Client: My target is disease resistance RPP13-like protein 3 from Sesamum, possibly just one domain. Its sequence is: MGGIGKSTLPREVYNHVDVAARFECRAWAAVSREFNPKEIIKSLMLQLLDREEKREMLEIMEKSDLQNVKNMLHQQLQGKRYFIVLDDVWQEEAWESLTGAFPDEEAYIEM

My starting design is an 83-residue minibinder: MRIDLDITEIRQGNEVSVLVIVREEGEEGFTEERMVIIFRVPGPNPLETAERLRRIIVNYIRRRARRKGLRVRLNERVIRRRQ

Modelled complex:
Amino acid sequence: MGGIGKSTLPREVYNHVDVAARFECRAWAAVSREFNPKEIIKSLMLQLLDREEKREMLEIMEKSDLQNVKNMLHQQLQGKRYFIVLDDVWQEEAWESLTGAFPDEEAYIEM
Amino acid sequence: MRIDLDITEIRQGNEVSVLVIVREEGEEGFTEERMVIIFRVPGPNPLETAERLRRIIVNYIRRRARRKGLRVRLNERVIRRRQ
């Protein structure tokens, strides 16, 4: 076994061959007890963006509030097969502050 | 001594959120690991993808438990939300 780093559940799941083959985009972030939701979303975005897009998007995200960066992540994931791992999630507030960043509310737009 | 594996799957349209909590019993109490996996289910059978993910997680925890001589207590639940 050629395990160089430590084996952990998030790493095992994220790197599993069946996961890598099924999803167009994947990202992983650690959410510590002193979470910053904007920084978590920026970290995810940087993993999802092509290298040429990162610099411009970073500048935009720095100037944007939390809701705007949530909208950016939402747009980045919309219509794609995505797989996101949030490691070390201890607080419901961290999860709740990310609400809306993942596509889920579009079913109720305009009747 | 044991490892408790709690998997809660929340389904909302084509999105699945999986909350995974691992509690490992030690001599001085439990340690706890938490993660959330959020994915869009590929293809027309969302149950198959979610089941494969659960199998990966369960197999990993069972291997850890065997190495440490611990029992596994597994609790899985599925919650469906309309959106």
């Amino acid at each position: 076994m050629g395990g160089i780093g430590k084996s952990t559940l998030p790493r095992e799941v994220y790197n599993h061959v069946d996961v890598a083959a099924r999803f167009e985009c994947r990202a992983w972030a650690a959410v510590s007890r002193e979470f910053n939701p904007k920084e978590i979303i920026k970290s995810l975005m940087l993993q999802l963006l092509d290298r040429e897009e990162k610099r411009e998007m970073l500048e935009i995200m720095e100037k944007s509030d939390l809701q705007n960066v949530k909208n950016m992540l939402h747009q980045q994931l919309q219509g794609k097969r995505y797989f996101i791992v949030l490691d070390d999630v201890w607080q419901e507030e961290a999860w709740e502050s990310l609400t809306g960043a993942f596509p889920d509310e579009e079913a109720y737009i305009e009747m | 001594m044991r490892i408790d594996l709690d998997i809660t799957e929340i389904r909302q349209g084509n999105e699945v959120s999986v909350l995974v909590i691992v509690r490992e019993e030690g001599e001085e109490g439990f340690t706890e690991e938490r993660m959330v996996i959020i994915f869009r289910v590929p293809g027309p059978n969302p149950l198959e993808t979610a089941e494969r993910l659960r199998r990966i997680i369960v197999n990993y925890i069972r291997r850890r438990a065997r190495r440490k001589g611990l029992r596994v207590r597994l609790n899985e639940r599925v919650i469906r939300r309309r959106q």

Where does it sit?

Consultant: Every structure and effect here comes from computer prediction, not measurement. The site is the target's strand from Y82 to D87, flanked by helical residues such as L9, P10 and W95. The binder's third strand pairs with it through backbone hydrogen bonds, while the binder's helix lies against target L9, E12 and H16.

Client: The first step changes the binder's S to A at position 17 and V to E at position 36. Is binding tighter or looser?

Consultant: Looser, by prediction, so neither stays. Both new side chains touch target W95, and E36 hydrogen-bonds to it, but valine's contact with target V89 disappears. A charge probably suits this greasy patch poorly.

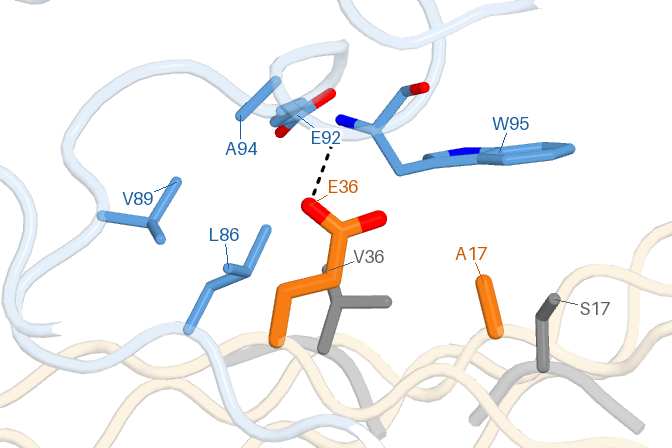
Substitutions at binder positions 17 and 36 near target V89 and W95, with old side chains gray, new ones orange and target residues blue. Here and below, any dashes link polar atoms that lie close in one sampled model; some don't hold up in repeat predictions, and the text doesn't count them.

Client: How do R to E at position 34 and M to H at position 35 alter recognition?

Consultant: Predicted recognition worsens sharply, and no reliable arrangement emerges. R34 originally rests on target V89 and W90, and M35 on target L9, P10 and V13. Losing either nonpolar contact could be responsible.

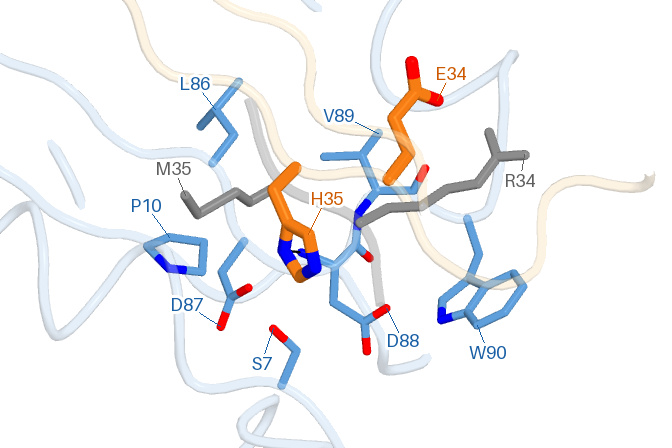
Substitutions at binder positions 34 and 35 near target P10, D88 and W90.

Client: Do F to Y at position 39 and R to M at position 40 improve affinity?

Consultant: No, predicted affinity drops steeply. The binder shifts: position 39 leaves target F23 and F83, and position 40 trades target Y82 for backbone bonds with L86, D88 and V89. Perhaps the aromatic patch cannot accommodate a hydroxyl.

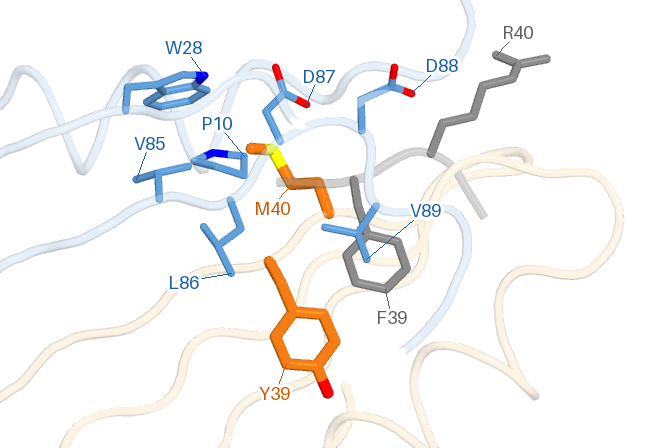
Substitutions at binder positions 39 and 40 near target L86 to V89, with the old binder laid onto the new pose.

Client: With E to F at position 32 and I to M at position 38, is binding worse or better?

Consultant: Much worse, as modelled. M38 adds contacts with target I84, L86 and W95, but the binder moves, and positions 32 and 34 largely lose target W90. Either substitution could cause that.

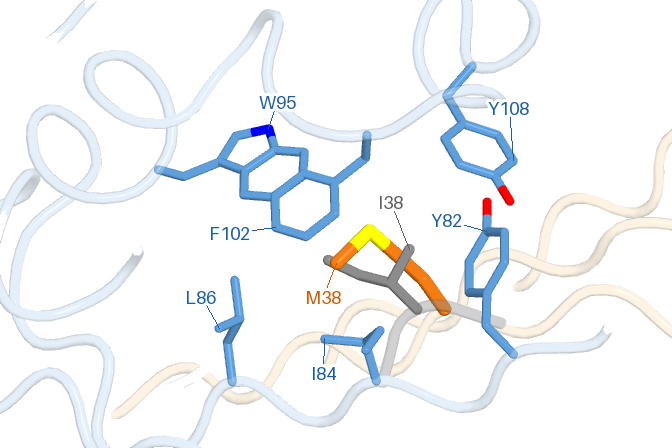
I to M at binder position 38 near target I84, L86, W95 and F102.

Client: What do Q to E at position 12 and R to H at position 40 do to the complex's strength?

Consultant: Nothing notable is predicted, so the starting design remains the running best. H40 preserves arginine's backbone pairing and packing with target Y82. Position 12, previously free of lasting contact, now puts a negative charge near target D104, apparently at little cost.

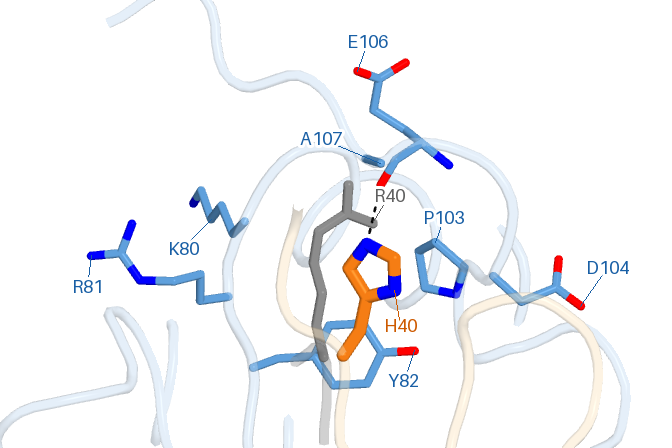
R to H at binder position 40 near target R81 and Y82.

Client: Is binding tighter or looser with M to L at position 35 and P to Y at position 42?

Consultant: Far looser, by prediction, with no dependable placement. M35 starts against target L9, P10 and V13, and P42 against target R81. Leucine's shape or the loss of proline's rigidity might matter, but there are no new contacts to judge from.

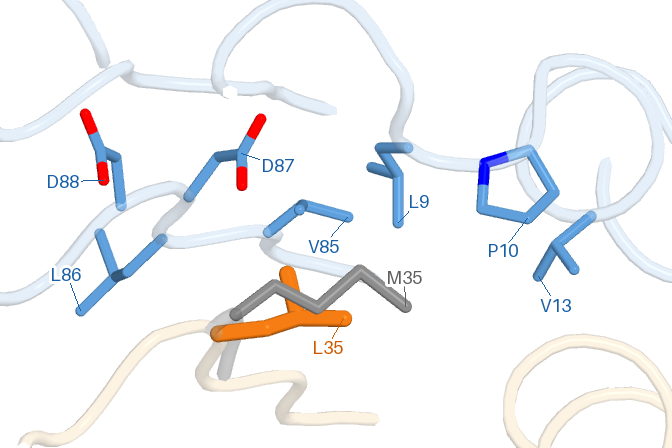
M to L at binder position 35 near target L9, P10 and V13.

Client: How do M to F at position 35 and I to F at position 38 affect recognition?

Consultant: Predicted recognition improves, and both enter the running best. F35 keeps target L9 and P10, though not V13. Where isoleucine packs only against target F102, F38 also reaches L86 and W95, plausibly filling that hydrophobic hollow better. Binder R34 also gains a backbone bond with target V89.

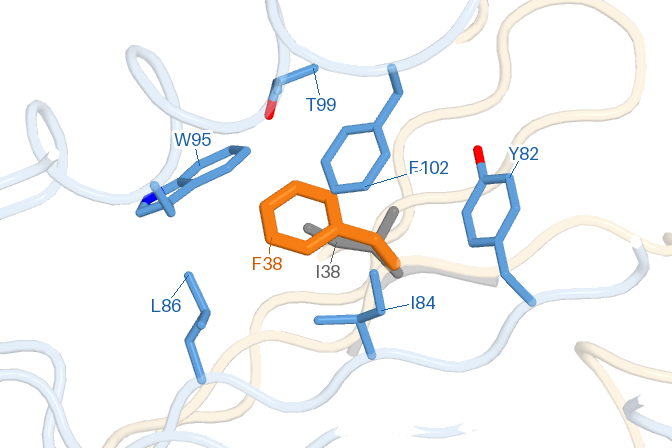
I to F at binder position 38 near target L86, W95 and F102.

Client: Do E to K at position 15 and P to E at position 42 improve affinity?

Consultant: Yes, predicted affinity improves, and both carry forward. E15 only grazes the target, whereas K15 hydrogen-bonds to target T99 and the backbone of T99 and F102, and lies against D104. E42 keeps proline's contact with target R81. Both charges seem to complement their surroundings.

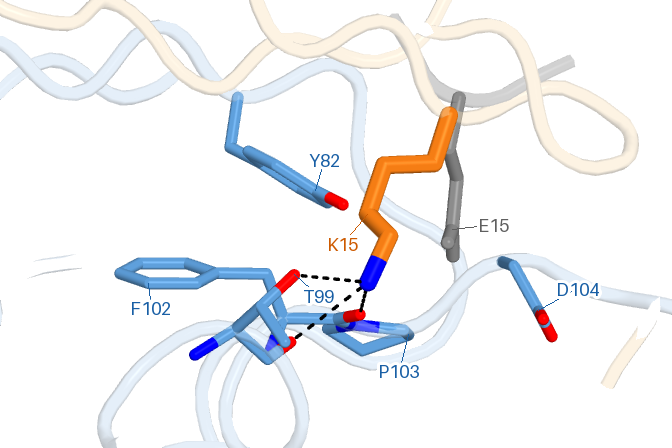
E to K at binder position 15 near target T99, F102 and D104.

Client: Do F to V at position 35 and Y to F at position 60 make binding worse or better?

Consultant: It is predicted to be comparable, so neither is kept. V35 retains target P10 but loses L9. F60 still packs against target T8, L9 and E12 without tyrosine's hydrogen bond to T8, suggesting that bond is dispensable.

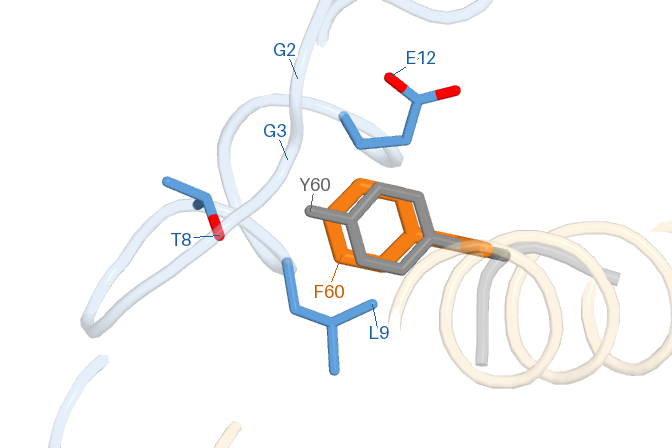
Y to F at binder position 60 near target T8, L9 and E12.

Client: What do R to F at position 11 and R to A at position 40 do to the complex?

Consultant: They are predicted to strengthen it, and both join the running best. Position 11 makes no lasting contact either way. A40 keeps target Y82 but gives up arginine's salt bridge with target E105 and bonds to the L77 and K80 backbone. Binder N14 newly touches target Y108, but the contacts don't really explain the gain.

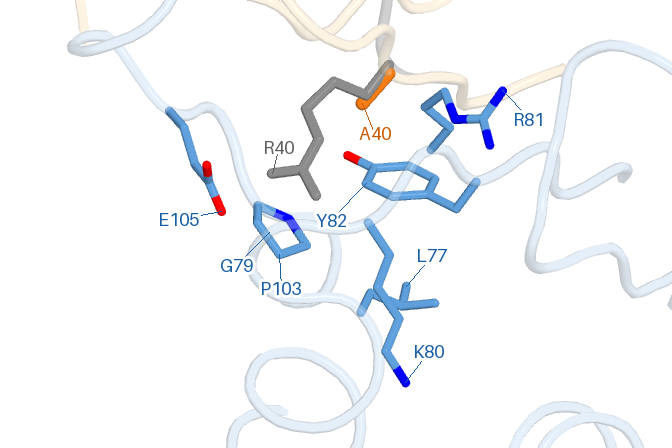
R to A at binder position 40 near target K80, Y82 and E105.

Client: Is binding tighter or looser with I to V at position 56 and Y to W at position 60?

Consultant: Neither; it is predicted to bind about as well, so the running best stands. V56 still meets target H16, and W60 covers target L9 and E12 without the T8 hydrogen bond. This helix face seems tolerant of size changes.

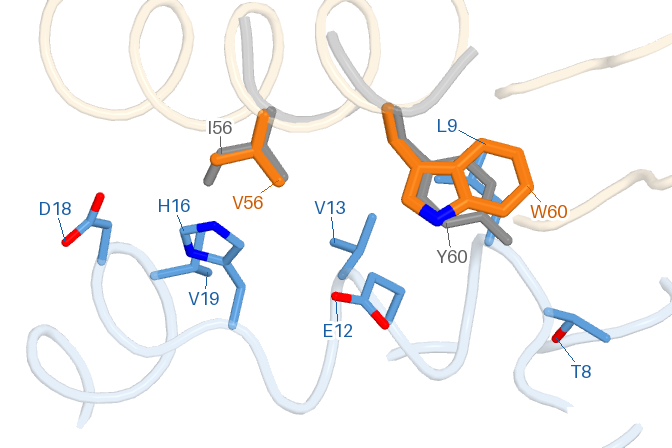
Substitutions at binder positions 56 and 60 near target L9, E12 and H16.

Client: How do R to L at position 52 and I to E at position 57 alter recognition?

Consultant: Predicted recognition is unchanged, and neither is adopted. L52 removes a positive charge beside target R22 and adds contact with D18. E57 keeps target L9 and reaches V13. Relieved repulsion might offset placing a charge on a greasy surface, or both effects may be small.

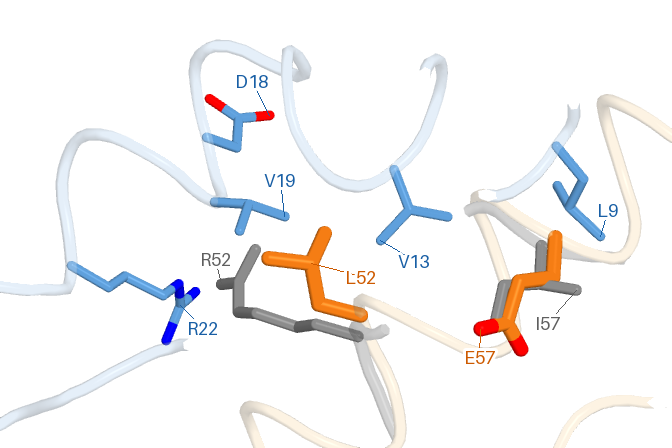
Substitutions at binder positions 52 and 57 near target L9, V13 and R22.

Client: Do F to E at position 35 and R to Q at position 52 improve affinity?

Consultant: No, predicted affinity falls sharply, and the binder shifts. Q52 replaces like-charge contact with a hydrogen bond to target R22. E35, however, loses target L9 and sits near the negative D87, the likelier source of trouble.

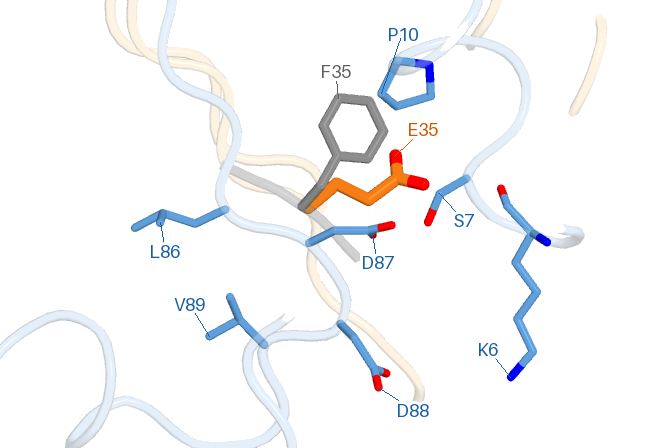
F to E at binder position 35 near target P10 and D87.

Client: With E to Y at position 33 and E to D at position 42, is binding worse or better?

Consultant: Comparable, as modelled, so neither stays. Position 33 goes from skimming target S7, L9 and P10 to resting on I4. D42 retains glutamate's salt bridge to target R81, so either acid appears to serve.

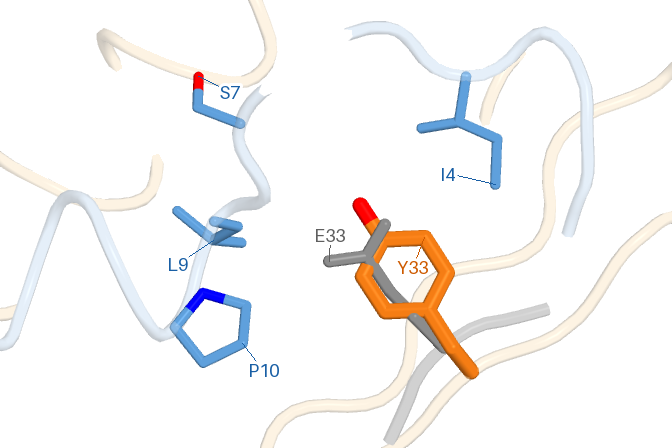
E to Y at binder position 33 near target I4, S7 and P10.

Client: What do G to A at position 13 and E to Q at position 33 do to the complex?

Consultant: Nothing notable is predicted, and the running best holds. A13 touches target D104 and E106, where glycine has no lasting contact. Q33 turns glancing contacts into packing against target K6 and P10, with a bond to the K6 backbone. These peripheral additions seem to count for little.

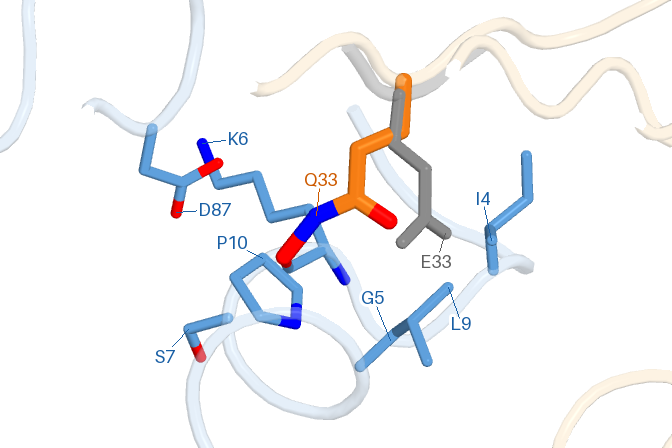
E to Q at binder position 33 near target K6 and P10.

Client: Is binding tighter or looser with F to M at position 35 and A to G at position 40?

Consultant: About equal, by prediction, so neither is kept. M35 regains target V13 alongside L9 and P10. G40 loses packing against target Y82 but keeps the backbone pairing. This hints that F38 matters more than F35 in their joint gain, though no step isolates it.

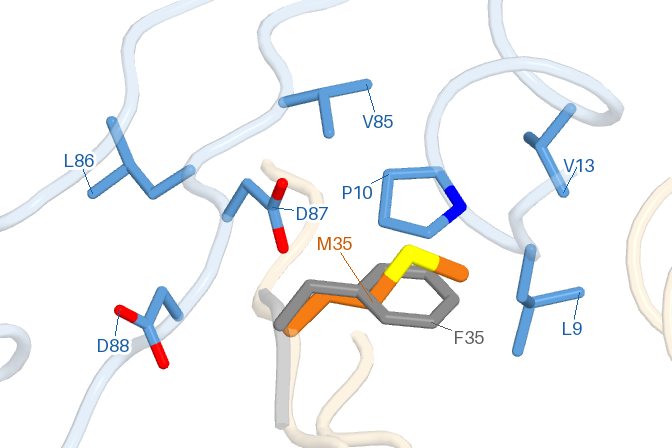
F to M at binder position 35 near target L9, P10 and V13.

Client: How do Q to D at position 12 and L to I at position 53 alter recognition?

Consultant: Predicted recognition is unchanged, and neither carries forward. D12 exchanges a hydrogen bond with target D104 for like-charge proximity, apparently harmless at this edge. I53 packs against target F83 as leucine does.

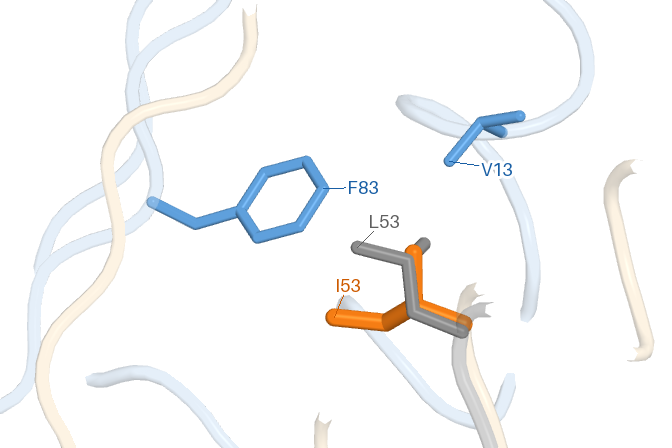
L to I at binder position 53 near target V13 and F83.

Client: Which design is best overall?

Consultant: The one carrying F11, K15, F35, F38, A40 and E42. It is predicted to bind far better than the start, with a confidently modelled interface. Its sequence is: MRIDLDITEIFQGNKVSVLVIVREEGEEGFTEERFVIFFAVEGPNPLETAERLRRIIVNYIRRRARRKGLRVRLNERVIRRRQ

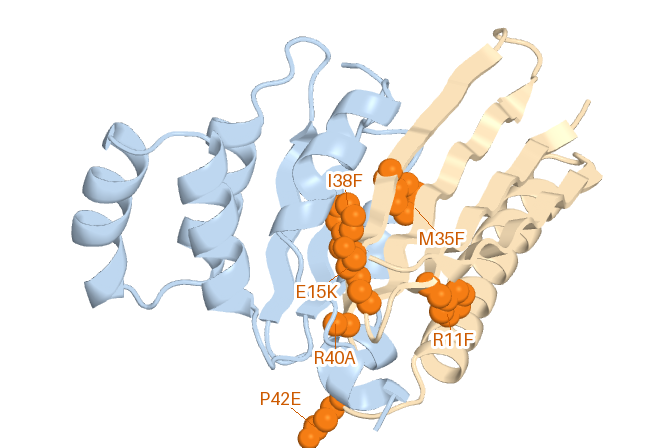
The whole final complex, target pale blue and binder pale orange, with side chains that differ from the start as orange spheres.

Client: So what does this target want from a binder?

Consultant: The predictions favor a strand whose positions 34, 36, 38 and 40 pair with the target's backbone between Y82 and V89. They favor nonpolar side chains along it: valine at 36 and phenylalanine at 38 toward target L86 and W95, phenylalanine at 39 toward target F23 and F83, and phenylalanine, methionine or valine at 35 over target P10. Position 40 can be small. Around that core, they favor lysine at 15 by target T99 and D104, an acid at 42 by target R81, and an aromatic ring at 60 over target L9.

They disfavor glutamate at 34 to 36, histidine or leucine at 35, tyrosine at 39 or 42, and phenylalanine at 32 with methionine at 38. Each comes paired with another substitution, so these warnings apply most firmly to the combinations tried.